User: The target is the phage regulatory protein Rha from Eubacteriales, possibly a single domain of it: MNELTVINHNGQLLIDSREVARITDKDHSNLMRDIRGYIDILDTPDSNLKAANFFIESTYMDRQNQERRCYLLTRKGCDMVANKMTGEKGGEMI

The starting binder is a nanobody: QVQLVESGGGLVQVGGSLRLSCVVSGSISDLPIIGWYRQAPGKRREMVADILRGGNAEYAGSVKGRFTISRDNAKKTSYLQMNNVKPEDTGVYYCRLANGEVYWGQGTQVTVSS

This is the structural model for those sequences.
């Protein structure tokens, strides 16, 4: 069963980037690179948006007990990732 | 309530070395991700390096092998050792802390002269 793991953080629901990578069948390292690029765009002076409204930086311990980077995605972050994925637009394919 | 203060910036000759420091103060006990970004005039702010609380570091490709990030958890301090600097390293260097929220320092200027 492909269950979505959701984290409650101060009343906001967040999804770990590893979980997003799993359900979208995307390499986590590639997703991490994409999200960093989105954060760079969101943090420009021209934007009314803050990257923290989309992505929260976090860490996890891998199977080898090594600390690794991840993101916690808000609903806006999930929407952004979904809109940027090639060949998809929400629930409608190109 | 949380402050990041950079120091160590200045003028450095091409091929030279410079060490930047960032001290984190205020009511914060955990520094999971601390790092350095830079911004040259007319360019976007770009990641230079960051380091996790356990010492695992990542670098931008343009500085790999020349820059070394480190941290002293007891002093809540991060260091960026810049070796073999190049003209393209010129810019304002910002300390960045990610701890559920993102905090920035005010920046310190690094100018590489020939």

Where does it sit?

Expert: It lies against the target's strands. In the binder's CDR2, Asp50 and Glu58 form salt bridges with target Arg69, and Arg53 with target Glu67. CDR3's Arg96 pairs with target Glu57, while binder Ile33 and Leu52 rest on target Thr59. Numbering is sequential along each chain, not an antibody scheme. All structures and binding effects here are computed, not measured.

User: Is the D50P variant predicted to lose or gain affinity?

Expert: It is predicted to lose affinity. Binder Asp50 makes a salt bridge and a backbone hydrogen bond with target Arg69, whereas proline only rests against it. Binder Asn56 also loses its hydrogen bond to that arginine. Losing the charge pair is a likely cause.

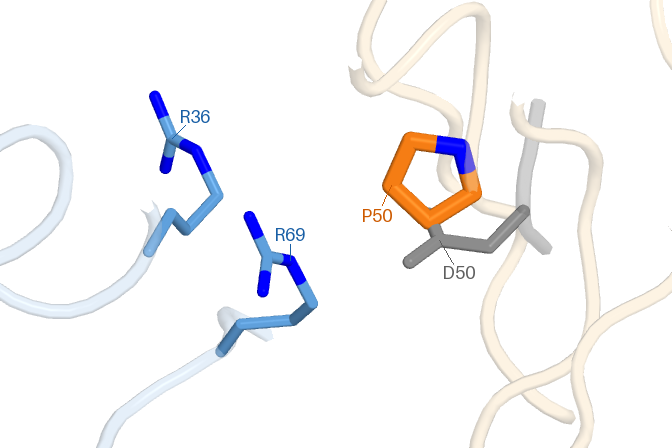
D50P near target Arg36 and Arg69, with the old side chain gray, the new one orange and target residues blue. The close-ups each come from a single predicted structure, whose polar contacts are dashed; the text follows the consensus of the predictions, so the two can differ.

User: Are I33N, R53K and N56H together expected to enhance or reduce affinity?

Expert: They are expected to reduce it sharply, and no reliable pose emerges. The substitutions alter Ile33's nonpolar contact with target Glu57 and Thr59, Arg53's salt bridge, and Asn56's hydrogen bonds to target Glu67 and Arg69. None can be blamed individually.

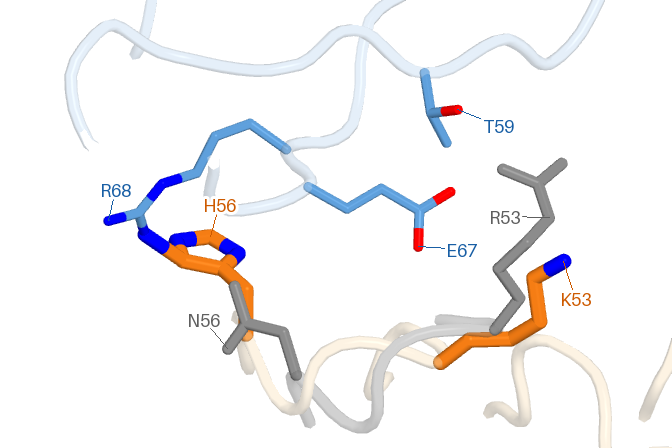
N56H and R53K near target Thr59, Glu67 and Arg68.

User: Do D50N and N56D make a better binder?

Expert: No, a far worse one in the prediction, without a trustworthy pose. The pair moves a negative charge from binder position 50 to 56, which apparently cannot replace the original arrangement around target Arg69.

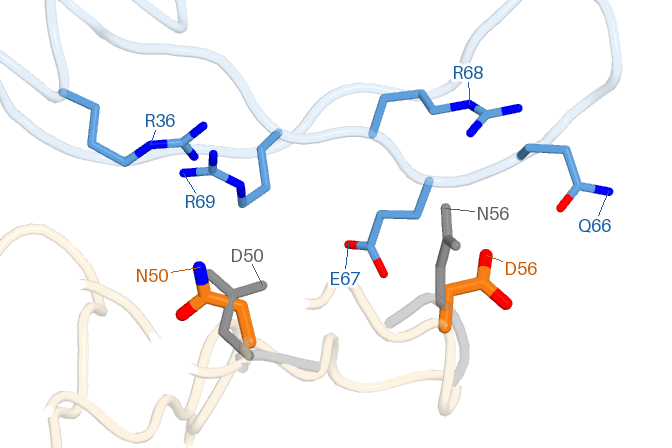
N56D and D50N near target Glu67, Arg68 and Arg69.

User: Is the binder worse after D50Q?

Expert: Yes, it is predicted to bind worse. Glutamine touches target Arg69 but lacks aspartate's salt bridge and hydrogen bond, and binder Asn56 and Glu58 also lose contacts there. Polarity without charge seems insufficient.

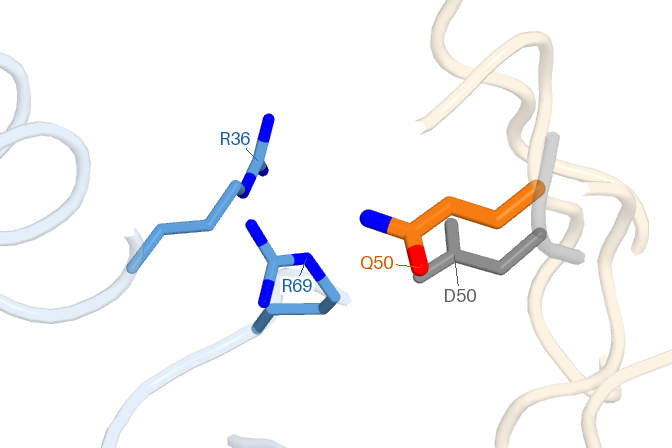
D50Q near target Arg36 and Arg69.

User: Does the variant with P32L and L52V lose or gain affinity?

Expert: It gains predicted affinity and becomes the running best. In CDR1, Pro32 has no steady contact, while leucine reaches target Thr59. The smaller Val52 gives up target Arg68 but keeps Thr59, Glu67 and Arg69. A snugger fit around the threonine may help, though either substitution could be responsible.

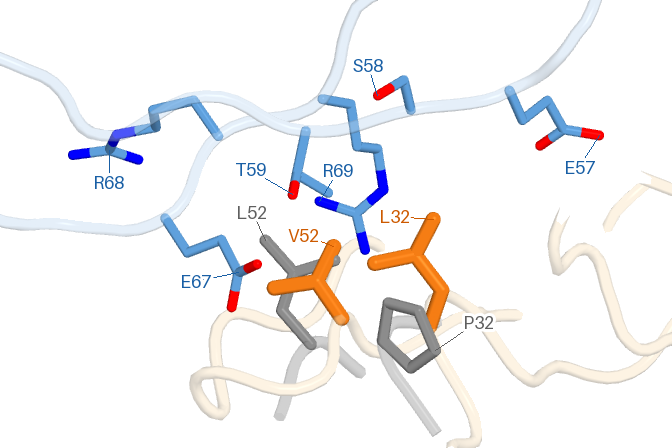
L52V and P32L near target Thr59, Glu67 and Arg69.

User: Is A98W expected to be affinity-enhancing or affinity-reducing?

Expert: It is expected to be strongly reducing. CDR3's Ala98 sits against target Glu57. Tryptophan keeps that contact, adds target Ile56 and hydrogen-bonds to the Glu57 backbone. These contacts don't explain the loss, but the ring may be too bulky here.

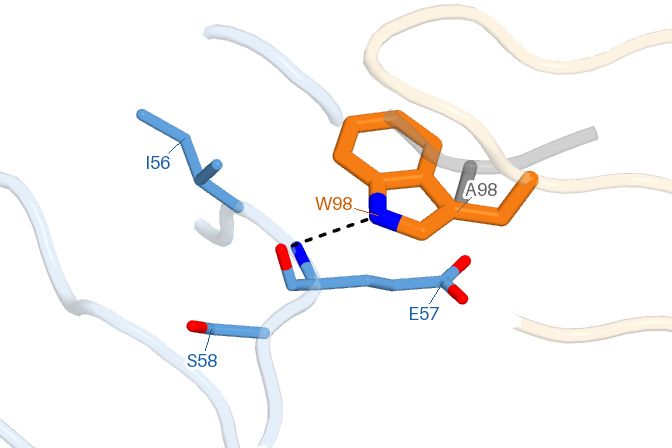
A98W near target Ile56, Glu57 and Ser58.

User: Does G54R improve the binder?

Expert: Yes, in the prediction, and it joins the running best. Binder Gly54 offers only a backbone hydrogen bond to target Glu67. Arginine keeps it and lays its long side chain against target Met61 and Glu67. The added surface probably helps, and a positive charge suits an acidic neighbor.

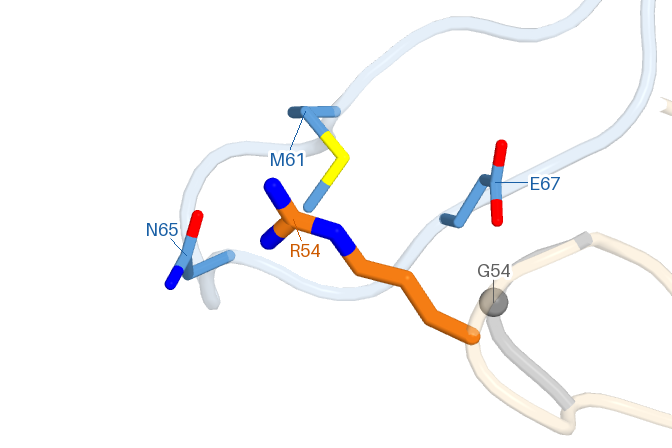
G54R near target Met61, Asn65 and Glu67.

User: Is the binder worse than the running best after A98S?

Expert: No, predicted binding is about the same, so Ala98 stays. Serine preserves the contact with target Glu57 and adds a hydrogen bond, which may only repay the cost of taking its hydroxyl out of water.

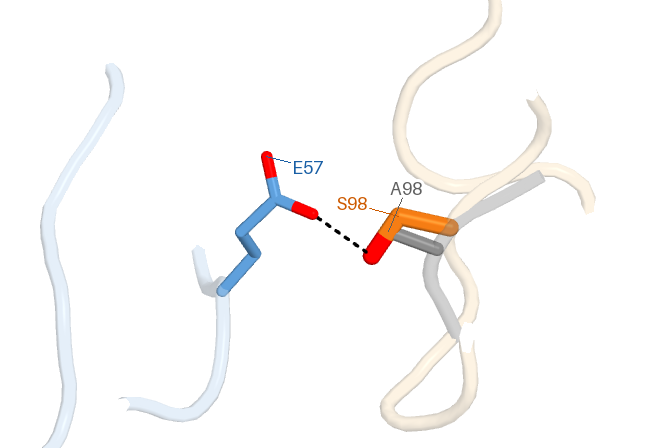
A98S beside target Glu57.

User: Does the variant with E58L and V102Y lose or gain affinity?

Expert: Neither, by prediction, and it is set aside. Binder Leu58 still touches target Arg69 but loses the salt bridge. In CDR3, Val102 only grazes target Glu57, while tyrosine reaches target Ile39, Ala51 and Ala52 and hydrogen-bonds to the backbone of Phe55 and Glu57. The effects could cancel, or both be small.

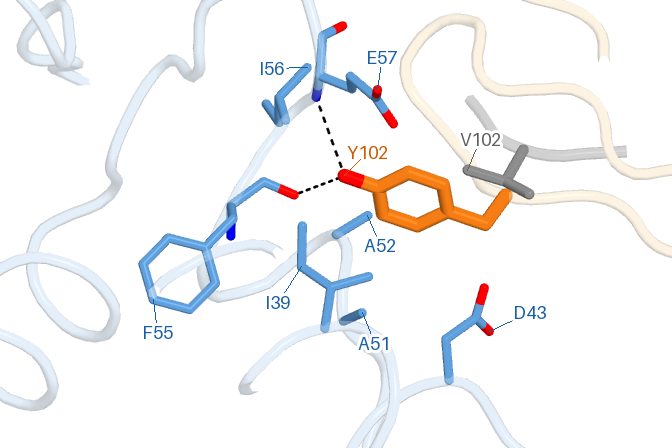
V102Y near target Ile39, Ala52, Phe55 and Glu57.

User: Are E58L and N99A expected to enhance or reduce affinity?

Expert: They are expected to do neither. Binder Leu58 again keeps contact with target Arg69 without the charge pair, and CDR3 position 99 has no lasting contact before or after.

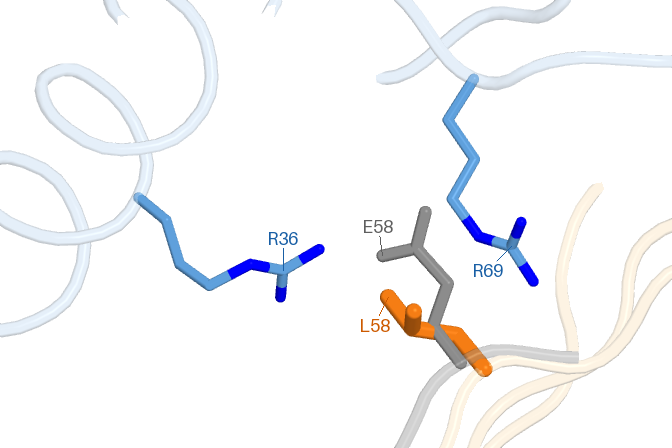
E58L near target Arg36 and Arg69.

User: Does N99A alone make a better binder?

Expert: No, it is predicted to be no different, and Asn99 stays. Neither side chain engages the target steadily. N99A is therefore unlikely to be masking a penalty from E58L, suggesting that binder Glu58's salt bridge is dispensable.

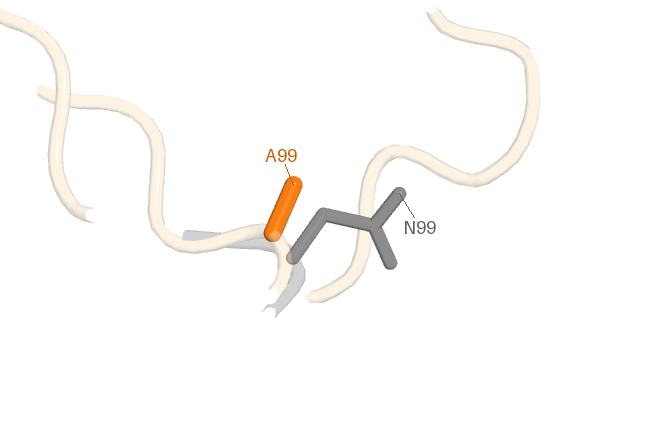
N99A, with no target residue close enough to draw.

User: Is the binder worse after I33T, E58D and R96L?

Expert: Yes, it is predicted to bind far worse, with no dependable pose. Arg96's charge pairing with target Glu57 is removed, Ile33 on target Thr59 becomes smaller and polar, and the acid facing target Arg69 is shortened. Their shares cannot be separated.

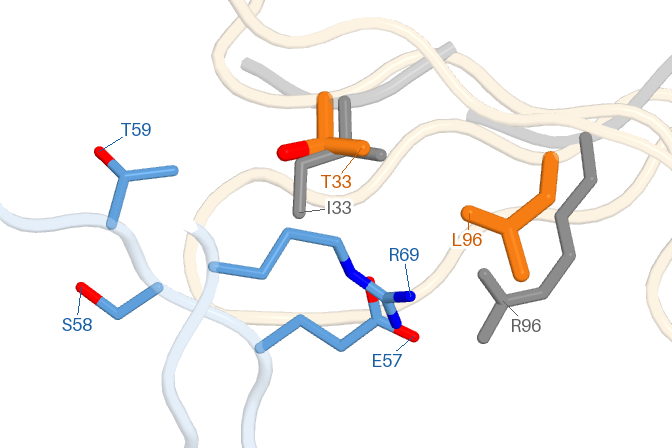
I33T and R96L near target Glu57, Thr59 and Arg69.

User: Does the variant with I33L and D50A lose or gain affinity?

Expert: It loses a great deal of predicted affinity. Binder Ala50 scarcely reaches target Arg69, so the salt bridge goes again. Leu33 contacts target Glu57 and Arg69 instead of Thr59, which may compound the loss.

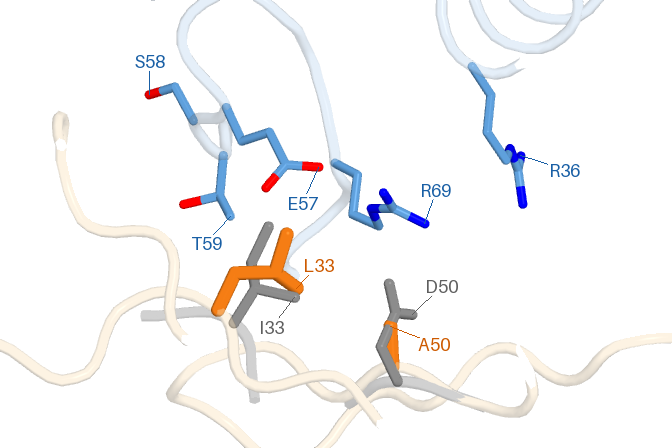
I33L and D50A near target Glu57, Thr59 and Arg69.

User: Are L32Y, I33L and A98T expected to be enhancing or reducing?

Expert: They are expected to be strongly reducing. Binder Leu32 rests on target Ser58 and Thr59, but tyrosine only brushes the target. Leu33 again leaves Thr59, while Thr98 keeps alanine's contact with target Glu57. CDR1's loosened hold on the threonine is a plausible cause.

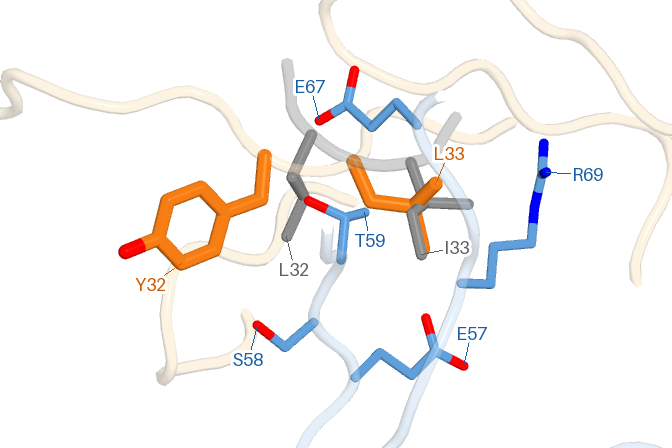
I33L and L32Y near target Ser58, Thr59 and Glu67.

User: Do V52H, R53K and N56K make a better binder?

Expert: No, a much worse one in the prediction, with no credible pose. All three CDR2 residues being replaced contact target Glu67. Histidine may crowd valine's spot, and Lys56 may repel target Arg69, but these are guesses.

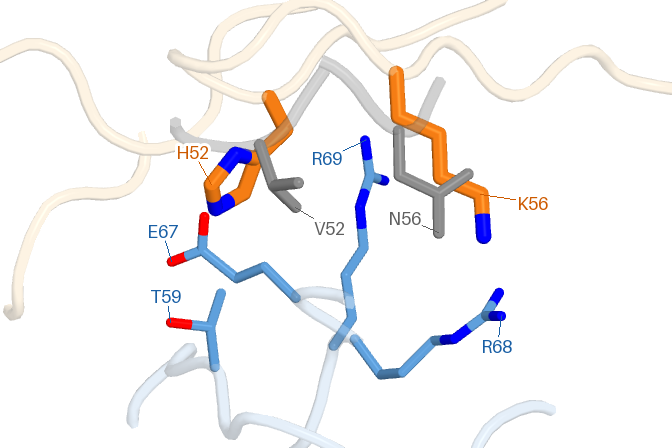
V52H and N56K near target Thr59, Glu67 and Arg69.

User: Is the binder worse after L32D, R54S and R96Y?

Expert: Yes, it is predicted to bind worse. Binder Asp32 loses leucine's contact with target Thr59. Ser54 hydrogen-bonds to target Glu67 but no longer reaches Met61, and Tyr96 swaps the salt bridge with target Glu57 for a hydrogen bond and packing. Together they make the binder more negative, which probably suits these glutamates poorly.

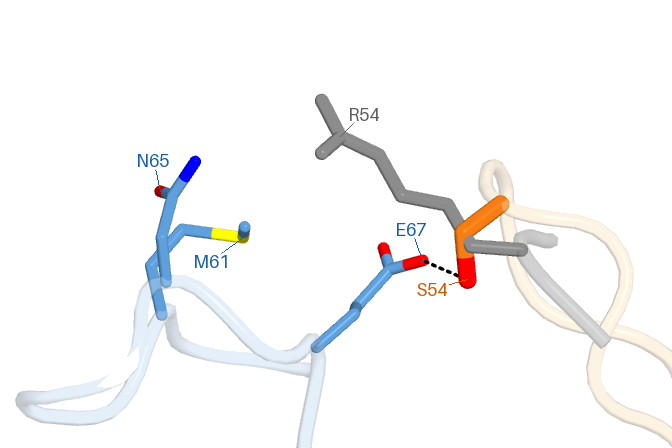
R54S near target Met61, Asn65 and Glu67.

User: Does the variant with V52L, R54S and N56S lose or gain affinity?

Expert: It is predicted to lose affinity. Binder Leu52 touches the same residues as valine, but Ser54 again gives up target Met61, and Ser56 lacks asparagine's hydrogen bonds to target Glu67 and Arg69. This fits a benefit from Arg54 without isolating it.

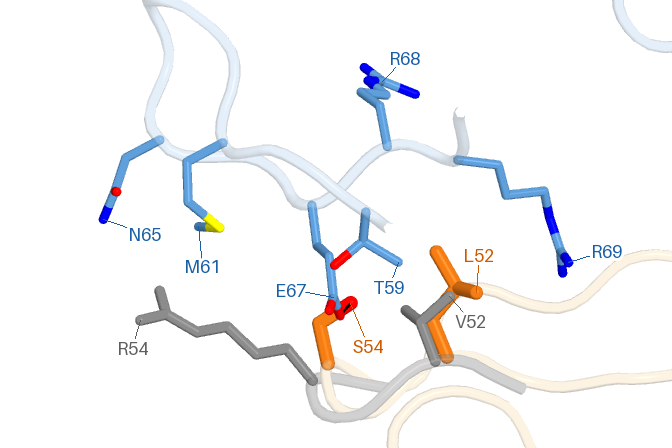
V52L and R54S near target Thr59, Met61, Glu67 and Arg69.

User: Is D50W expected to enhance or reduce affinity?

Expert: It is expected to reduce it. Tryptophan lies against target Arg69 without the salt bridge, and binder Val52, Asn56 and Glu58 each lose a contact with that arginine. An aromatic ring seems no substitute for the acid.

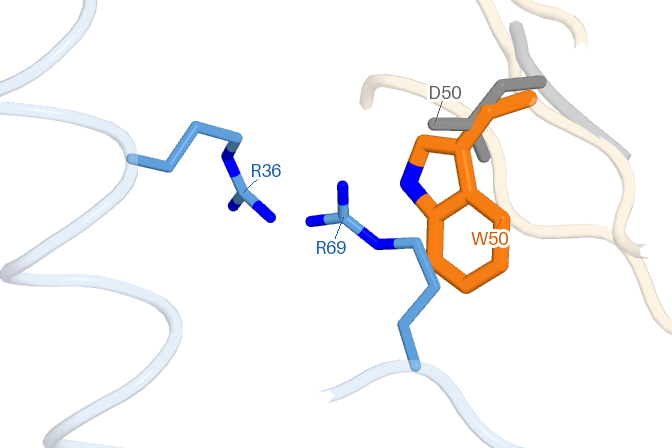
D50W near target Arg36 and Arg69.

User: Do L32P, A98S and V102Y make a better binder?

Expert: Yes, a better one by prediction, and all three are kept. The pose shifts. Binder Tyr102, unlike valine, lies against target Ala52 and Ile56 and hydrogen-bonds to the backbone of Phe55 and Glu57. Ser98 also bonds to the target Glu57 backbone. Pro32 makes less contact than leucine, while binder Ile33 gains target Glu57 and Ser58, and CDR2 loses some hydrogen bonds. A98S and V102Y each appear earlier without a gain, so the benefit may depend on the combination.

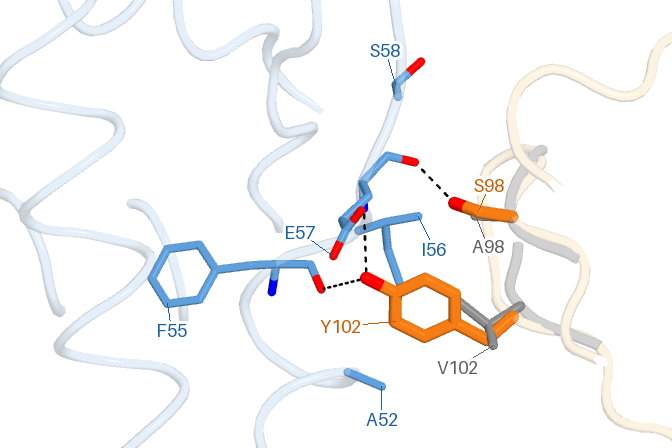
V102Y and A98S near target Ala52, Phe55, Ile56 and Glu57, with the old binder laid onto the new pose.

User: Which design is best overall?

Expert: That last variant, which carries L52V, G54R, A98S and V102Y relative to the start. It is predicted to bind far better than the starting nanobody, with a confidently modelled interface: QVQLVESGGGLVQVGGSLRLSCVVSGSISDLPIIGWYRQAPGKRREMVADIVRRGNAEYAGSVKGRFTISRDNAKKTSYLQMNNVKPEDTGVYYCRLSNGEYYWGQGTQVTVSS

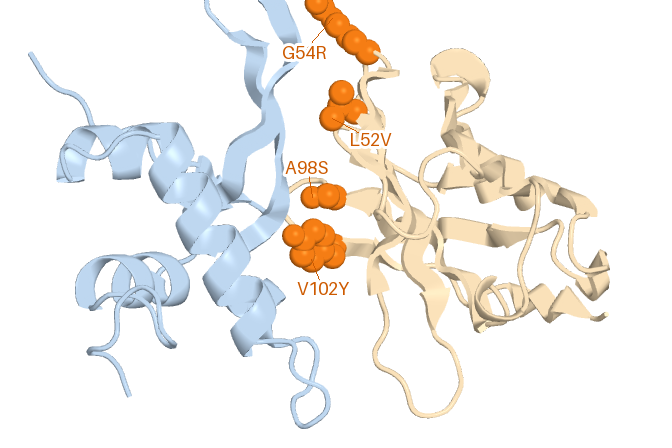
The final complex, with the target pale blue, the binder pale orange and side chains that differ from the start as orange spheres.

User: What does this target want from a binder?

Expert: The predictions favor matched charges along its strands. The clearest case is aspartate at binder position 50 facing target Arg69, since every replacement tried fares worse, whereas position 58 tolerates leucine. Arginine at 54 helps, reaching target Met61 beside Glu67. Arginines at 53 and 96 pair with target Glu67 and Glu57, though neither is tested alone.

Around target Thr59, the predictions favor branched nonpolar residues, Ile33 and Val52, although that evidence also comes from combined substitutions. In CDR3, they favor a small residue at 98 and, in the final combination, tyrosine at 102 bonding to the target's backbone. Position 99 seems to matter little.

They argue against removing the charge at 50, putting tryptophan at 98, or changing Ile33 or Asn56 in the combinations tried. Extra contacts alone do not ensure better predicted binding.